Engineer: The target is SctB, a bacterial type III secretion component, possibly just one domain of it.

Target sequence: MQTLLNHLASRLGQKPFVSDRQGHYHLHIDNYNLFFRQQGTELVLSSPLSWRHNPKDPSGAELLKTLLQQVTRWGRHAPHALTLDESENLILEARLNLDSLDVQILEQMLTLHVDLLEQVMALLSETQSAPQWKQAIWQP

Starting nanobody: EVQLLESGGGEVQPGGSLRLSCAASGFLFSIRRMSWYRQAPGKQREWVSEIKFFNRTNYAESVKGRFTISRDNAKNTLYLQMSSLRAEDTAVYYCAKIDLGRPRSNPSHWGQGTLVTVKP

The predicted pose of the binder on its target:
């Protein structure tokens, strides 16, 4: 895995990746962190999102339904999935077989990961807005 | 700190060509979504073109086939090659960076702009 990540770092024009105490490698894009880790024979690419499921918010439940429907369309042809961690935080994740993974495939999967991440973030941003006319009328 | 600096604007005759440049710094340029926008006098700023991860590109319908967005990741420089220029292309052109999760309508960072004038 280290040799593969060294090639990726070179293609991105950055210093070699350095693992943290848990053996995870970080790629920082704007205000977001992407993580690479090895789990058995797989490379796991993970992006925790700053969205936590609240079961008492009906708009949150509708959003989660929309996101899961979107992921169902991806999952037949891409290794990416949306999951909730034990604290109900949303995570975008992909699992890639290290035995068949080269830097070109990793770049393709990272490109797809960023595209999917942008789609998810756009949906999260759009559905979190309150109706503007109600906000304008109600001024505390 | 993110910095964007446009150059290459000027006066040109209809049918002419110009190449705009945008020098970028303060972020990982090769993997970010970059765009060109323009604002003609008295009009709203409008999207022109974008370049995404691994140089995927999109264009506004009004510029397809005439404008080409590109970048040089070694130089952290975004380009807009403009050809077959028309009077309606006269505008201030802006380089913009769009952070992850932001829509095309709301870029996170803007350059100062460079003026392109197509003389009638």
């Amino acid at each position: 895995m280290q040799t593969l990540l060294n090639h990726l770092a070179s293609r991105l024009g950055q210093k070699p990746f350095v693992s943290d105490r848990q053996g995870h490698y970080h790629l920082h894009i704007d205000n977001y962190n992407l993580f690479f880790r090895q789990q058995g024979t797989e490379l796991v690419l993970s992006s925790p999102l700053s969205w936590r499921h609240n079961p008492k918010d009906p708009s949150g439940a509708e959003l989660l339904k929309t996101l899961l429907q979107q992921v169902t369309r991806w999952g037949r042809h891409a290794p990416h999935a949306l999951t909730l961690d034990e604290s109900e935080n949303l995570i975008l994740e992909a699992r890639l077989n290290l035995d068949s993974l080269d830097v070109q495939i990793l770049e393709q999967m990272l490109t797809l990961h960023v595209d999917l991440l942008e789609q998810v973030m756009a949906l999260l941003s759009e559905t979190q807005s309150a109706p503007q006319w109600k906000q304008a009328i109600w001024q505390p | 700190e993110v910095q964007l600096l446009e150059s290459g604007g000027g006066e040109v005759q209809p049918g002419g060509s110009l190449r705009l440049s945008c020098a970028a710094s303060g972020f990982l340029f090769s993997i970010r979504r970059m765009s060109w926008y323009r604002q003609a006098p008295g009009k709203q700023r409008e999207w022109v073109s974008e370049i995404k991860f691994f140089n995927r590109t999109n264009y506004a319908e009004s510029v397809k086939g005439r404008f080409t967005i590109s970048r040089d990741n070694a130089k952290n420089t975004l380009y807009l090659q403009m050809s077959s220029l028309r009077a309606e292309d006269t505008a201030v052109y802006y380089c913009a960076k769009i952070d992850l999760g932001r829509p095309r309508s709301n870029p996170s960072h803007w350059g100062q702009g460079t003026l392109v004038t197509v003389k009638p």

Where is the site?

Analyst: It spans target helices around Leu12 and from Glu107 to Met121, plus the strands and loop from Leu27 to Tyr32. Numbering is sequential along each chain, with no antibody scheme. All structures and binding effects here are computed, not measured. Each variant is compared with the parent sequence, the best design so far.

Engineer: How does Lys97→Gly/Gly101→Ala compare with the parent sequence in affinity?

Analyst: It is predicted to fall far short, with no reliable pose. Binder Lys97 loses its salt bridge to target Asp30, a plausible cause, though the two mutations aren't separated.

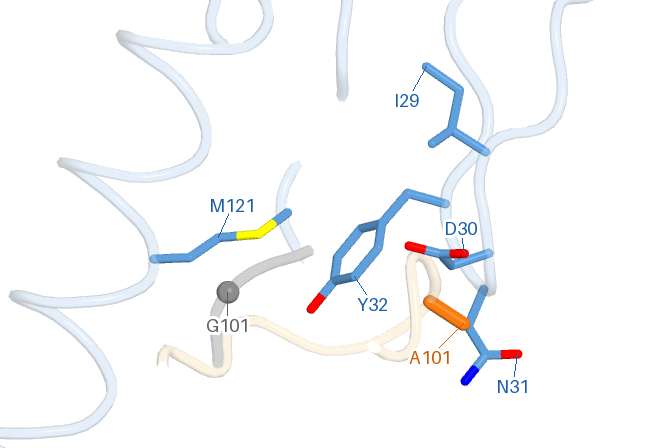
Gly101→Ala overlaid on the parent pose, with the old residue gray, the new orange, and target residues including Tyr32 and Met121 blue. Only one of the repeated predictions is pictured each time, with dashes for its possible hydrogen bonds; the text counts only contacts that most of the models share.

Engineer: Does Phe54→Tyr/Leu100→Ala enhance affinity?

Analyst: No, predicted affinity is greatly diminished, and the placement is uncertain. Binder Phe54 originally meets target Glu107 and Thr111, while Leu100 nestles among target Ile29, Tyr32, Leu117, Glu118 and Met121. Alanine probably underfills that pocket, but either mutation could contribute.

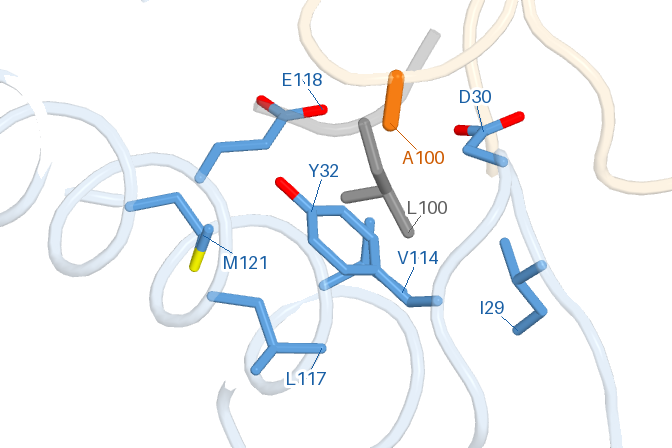
Leu100→Ala among target Ile29, Tyr32 and Leu117.

Engineer: Would Leu28→Thr be a stronger or weaker candidate?

Analyst: Neither; it is predicted to be about equivalent. This CDR1 leucine only grazes the target around Leu12 and Leu27, and threonine makes no lasting contact.

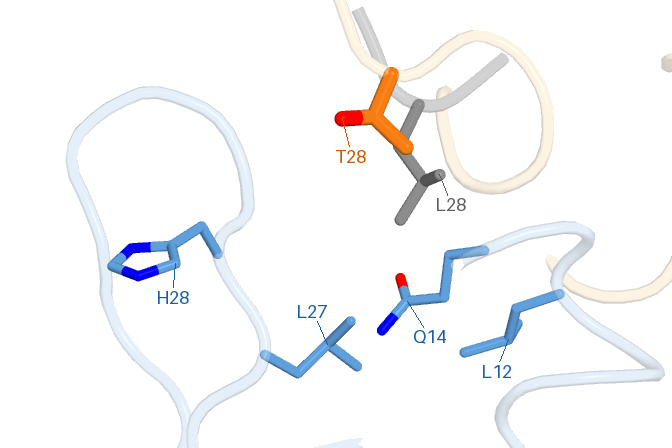
Leu28→Thr with target Leu12, Gln14, Leu27 and His28.

Engineer: Tell me what Arg32→Ser does to affinity.

Analyst: It raises predicted affinity and joins the parent sequence. CDR1 gives up a salt bridge to target Asp30 and contact with Ile29, and serine replaces neither. However, binder Leu100 gains target Val114, and the Gly101 backbone hydrogen-bonds to target Glu118. Removing the bulky arginine may let CDR3 seat better.

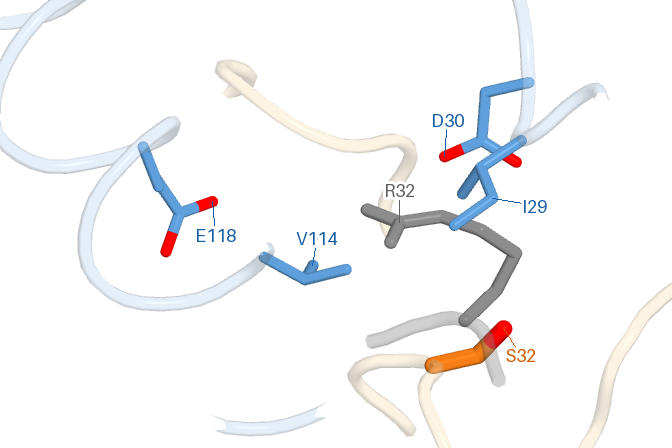
Arg32→Ser with target Ile29, Asp30, Val114 and Glu118.

Engineer: How does Ser30→Gly compare with that new parent?

Analyst: It falls short in the prediction. This CDR1 serine only brushes target Leu12 and Glu107, but with glycine those contacts fade, as does binder Gly101's hydrogen bond. Glycine may loosen the loop.

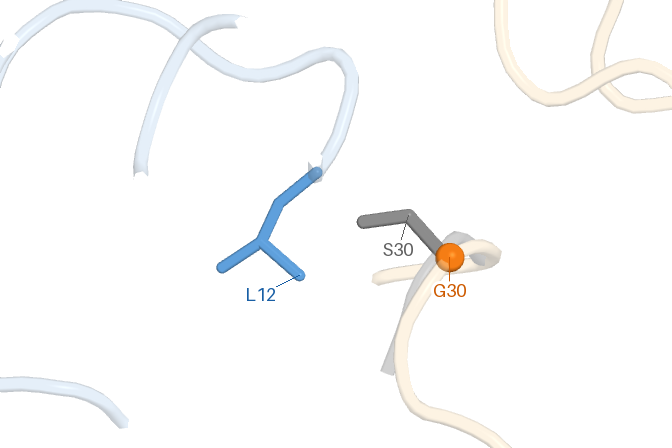
Ser30→Gly overlaid near target Leu12.

Engineer: Does Leu28→Thr enhance affinity on this parent?

Analyst: No, predicted affinity is comparable. Leucine now rests against target Leu12 and Leu27, whereas threonine skims Gln14. The pose shifts, and new contacts from binder Ser30 and Ile31 to target Leu12 may compensate. Leucine stays.

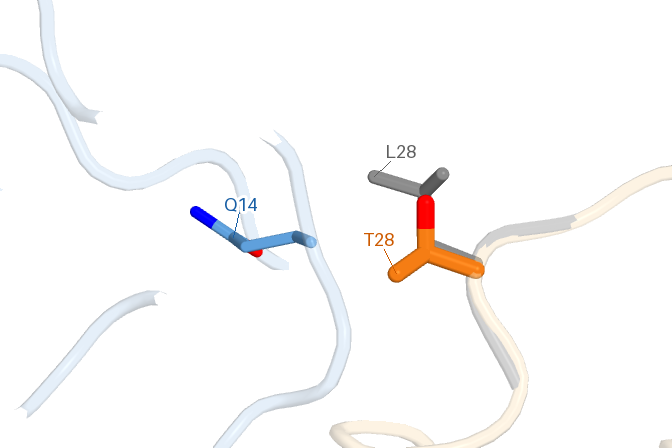
Leu28→Thr overlaid near target Gln14.

Engineer: Would Leu100→Arg bind more strongly or more weakly?

Analyst: Far more weakly, the prediction suggests, with no dependable pose. This CDR3 leucine sits among target Tyr32, Val114, Leu117 and Met121. Burying a charge there is probably costly, even with target Glu118 nearby.

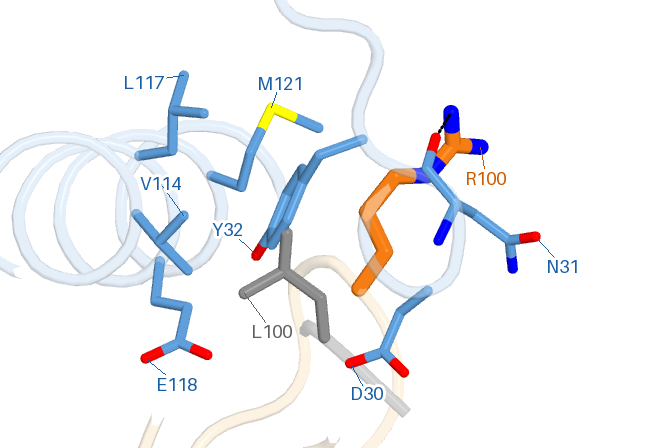
Leu100→Arg with target Tyr32, Leu117, Glu118 and Met121.

Engineer: What does Lys52→Phe do to affinity?

Analyst: It raises computed affinity and is carried forward. The CDR2 lysine has no stable partner, while phenylalanine lies against target Val114, plausibly a better match for that nonpolar surface. The pose shifts, bringing binder Ser30, Ile31 and Phe53 to target Leu12 as binder Leu28 leaves it.

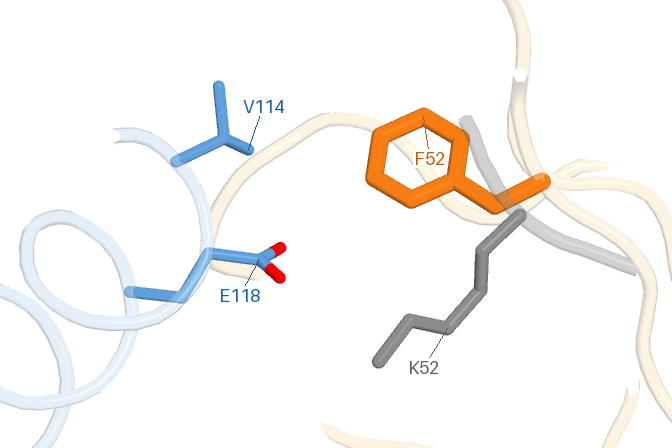
Lys52→Phe overlaid near target Val114 and Glu118.

Engineer: How does Leu100→Tyr measure up to the parent sequence?

Analyst: It is predicted to fall far below it. Tyrosine keeps the backbone hydrogen bond to target Asp30 but loses Glu118 and Met121. It also takes up target Val114 while binder Phe52 loses that contact, suggesting the ring fits the pocket poorly.

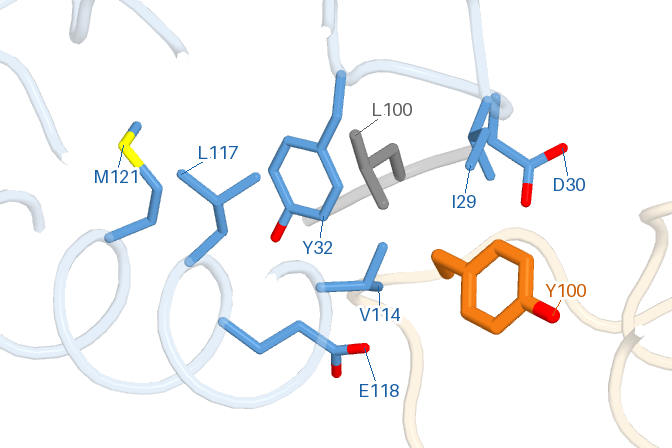
Leu100→Tyr with target Ile29, Asp30, Tyr32 and Val114.

Engineer: Does Ser30→Val show enhanced affinity?

Analyst: No, it is sharply diminished in the prediction. Serine now hydrogen-bonds to target Gln14 and the Leu12 backbone. Valine loses both, presumably for want of a hydroxyl, and the shifted pose costs binder Phe52 and Phe53 hydrophobic contacts.

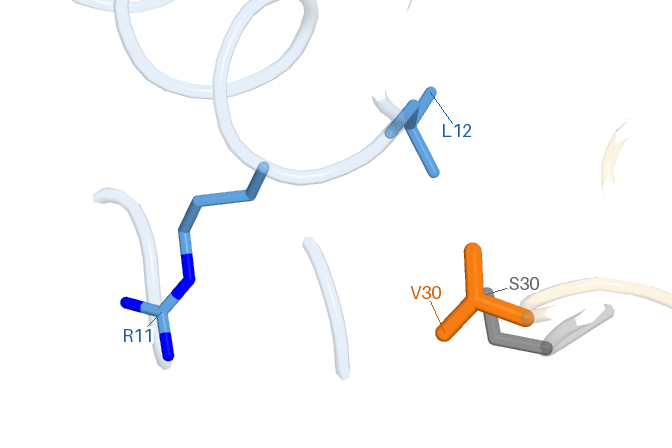
Ser30→Val overlaid near target Arg11 and Leu12.

Engineer: Would Asp99→His/Gly101→Asn be stronger or weaker?

Analyst: Much weaker, as modelled. Histidine removes a like-charge pairing with target Asp30, but binder position 101 trades its backbone bond to target Glu118 for a hydrogen bond to Asn31, and the nanobody sits differently. Neither CDR3 mutation can be blamed alone.

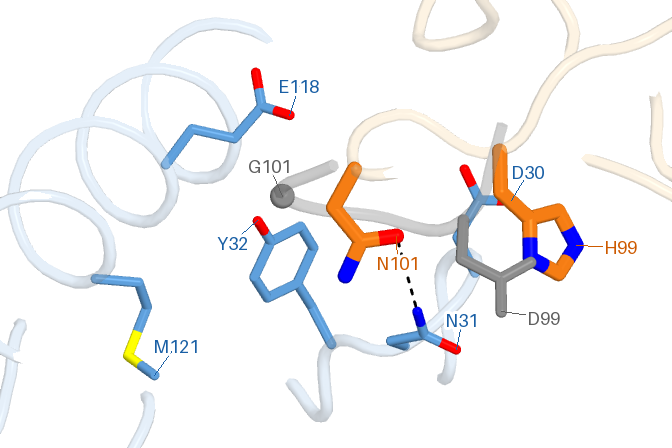
Asp99→His/Gly101→Asn with target Asp30, Asn31 and Glu118.

Engineer: Tell me what Lys97→Arg does.

Analyst: It lowers predicted affinity steeply, leaving no trustworthy pose. Arginine keeps the positive charge, so the salt bridge from CDR3 to target Asp30 may depend on lysine's slimmer shape.

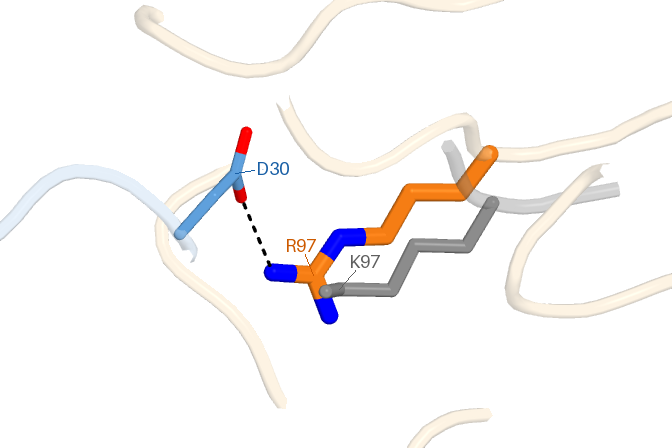
Lys97→Arg with target Asp30.

Engineer: How does Phe54→Asp compare?

Analyst: It falls far short in computed affinity. The CDR2 ring covers target Arg11, Leu12, Glu107 and Leu110, whereas aspartate only grazes Gln119 in a different pose. A small charged group probably cannot replace that broad packing.

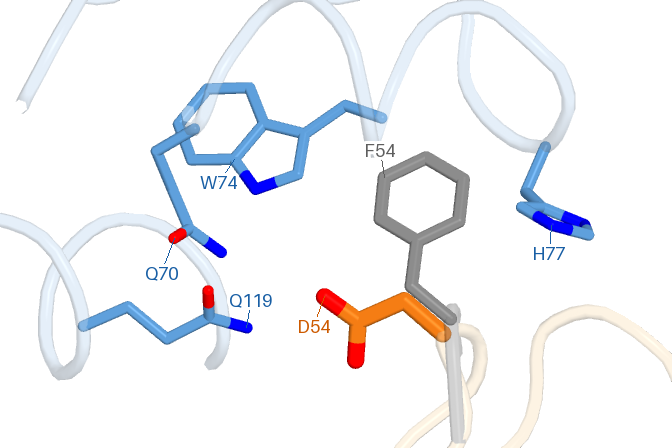
Phe54→Asp overlaid with target Gln70, Trp74, His77 and Gln119.

Engineer: Does Ile31→Tyr/Leu100→Lys enhance affinity?

Analyst: No, expected affinity drops greatly, and no clear pose emerges. In the parent, CDR1's Ile31 contacts target Leu12, Leu27 and Ile29. Tyrosine might crowd them, and lysine would bring charge into leucine's pocket, but the effects aren't separable.

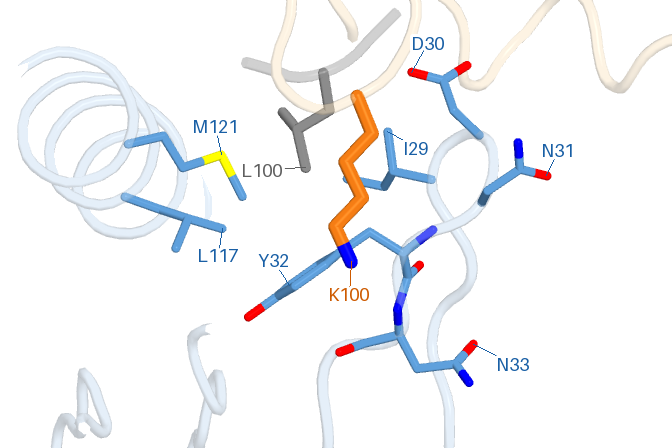
Leu100→Lys on the parent pose, with target Ile29, Tyr32 and Met121.

Engineer: Would Phe54→Ser be a stronger or weaker candidate?

Analyst: Far weaker by prediction, without a settled pose. Serine is neutral, so losing the ring's packing around target Leu12 and Leu110 seems damaging even without added charge.

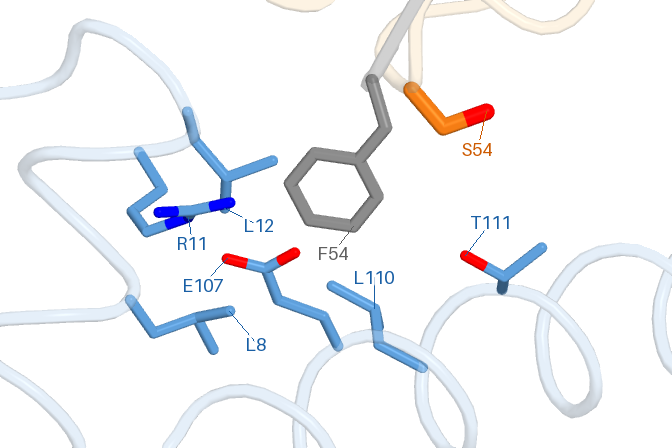
Phe54→Ser on the parent pose, with target Arg11, Leu12 and Leu110.

Engineer: What does Ser30→Phe/Ser32→Thr do to affinity?

Analyst: It lowers it greatly in the prediction, leaving the placement unresolved. Phenylalanine removes binder Ser30's hydroxyl and may crowd the target loop at Gly13. Binder Ser32 only brushes target Asp30, though its mutation could matter too.

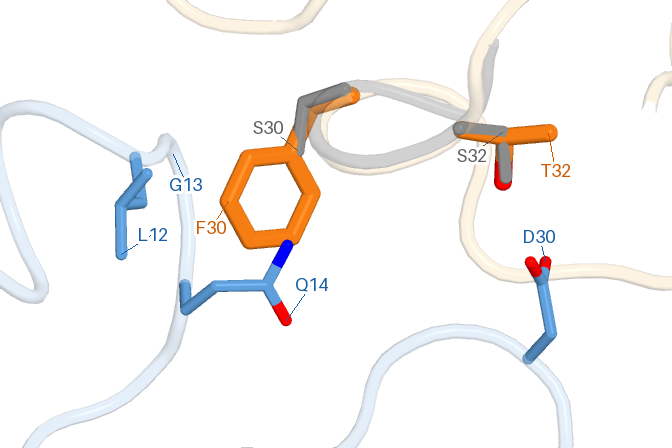
Ser30→Phe/Ser32→Thr on the parent pose, with target Gly13, Gln14 and Asp30.

Engineer: How does Ile31→Val/Phe53→Leu compare with the parent sequence?

Analyst: It is predicted to outperform it, and both mutations are kept. Valine retains target Leu12 and swaps Leu27 and Ile29 for Gln14. In CDR2, leucine retains target Val114 and swaps Leu12, Leu110 and Thr111 for Ile29. Binder Phe52 also reaches target Ile29, although binder Arg56 loses its salt bridge to target Asp115. The smaller pair may fit more snugly together.

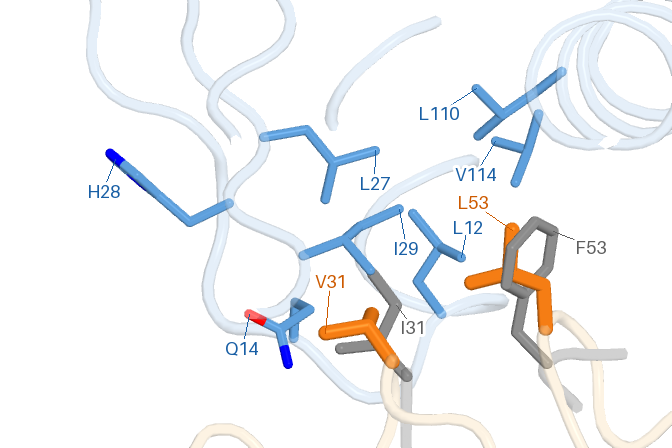
Ile31→Val/Phe53→Leu with target Leu12, Gln14, Ile29 and Val114.

Engineer: Does Arg33→Asn enhance affinity?

Analyst: No, predicted affinity is much diminished, with no convincing pose. This CDR1 arginine forms a salt bridge with target Glu118, which the shorter, neutral asparagine presumably cannot make up for.

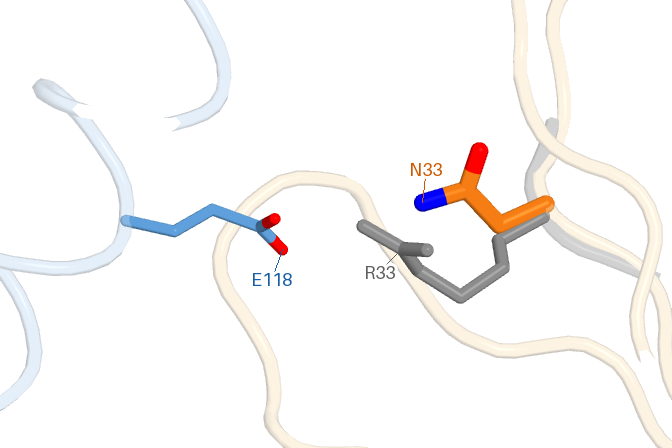
Arg33→Asn on the parent pose, with target Glu118.

Engineer: Which design is best overall?

Analyst: The one carrying Ile31→Val/Arg32→Ser/Lys52→Phe/Phe53→Leu. It is predicted to bind far better than the start, with a confidently modelled interface.

Its sequence: EVQLLESGGGEVQPGGSLRLSCAASGFLFSVSRMSWYRQAPGKQREWVSEIFLFNRTNYAESVKGRFTISRDNAKNTLYLQMSSLRAEDTAVYYCAKIDLGRPRSNPSHWGQGTLVTVKP

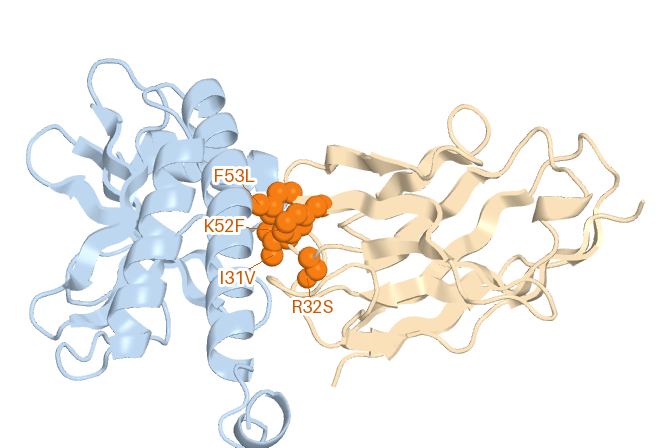
The final complex, with the target pale blue, the binder pale orange and side chains that differ from the start as orange spheres.

Engineer: What does this target want from a binder?

Analyst: The predictions favor a hydrophobic center of the right shape. Binder Leu100 fills the pocket by target Ile29, Tyr32 and Met121, Phe52 and Leu53 cover target Ile29 and Val114, and Phe54 and Val31 meet target Leu12. Around that center, they favor binder Lys97 paired with target Asp30, Arg33 with target Glu118, and a small hydroxyl side chain at binder position 30 for the target's Leu12–Gln14 stretch.

Binder position 32 does better with serine than arginine despite the lost salt bridge, and position 28 tolerates threonine. The predictions argue against charge or an aromatic ring at 100, small polar residues at 54, removing the hydroxyl at 30, and disturbing the salt bridges at 33 and 97, even by exchanging lysine for arginine.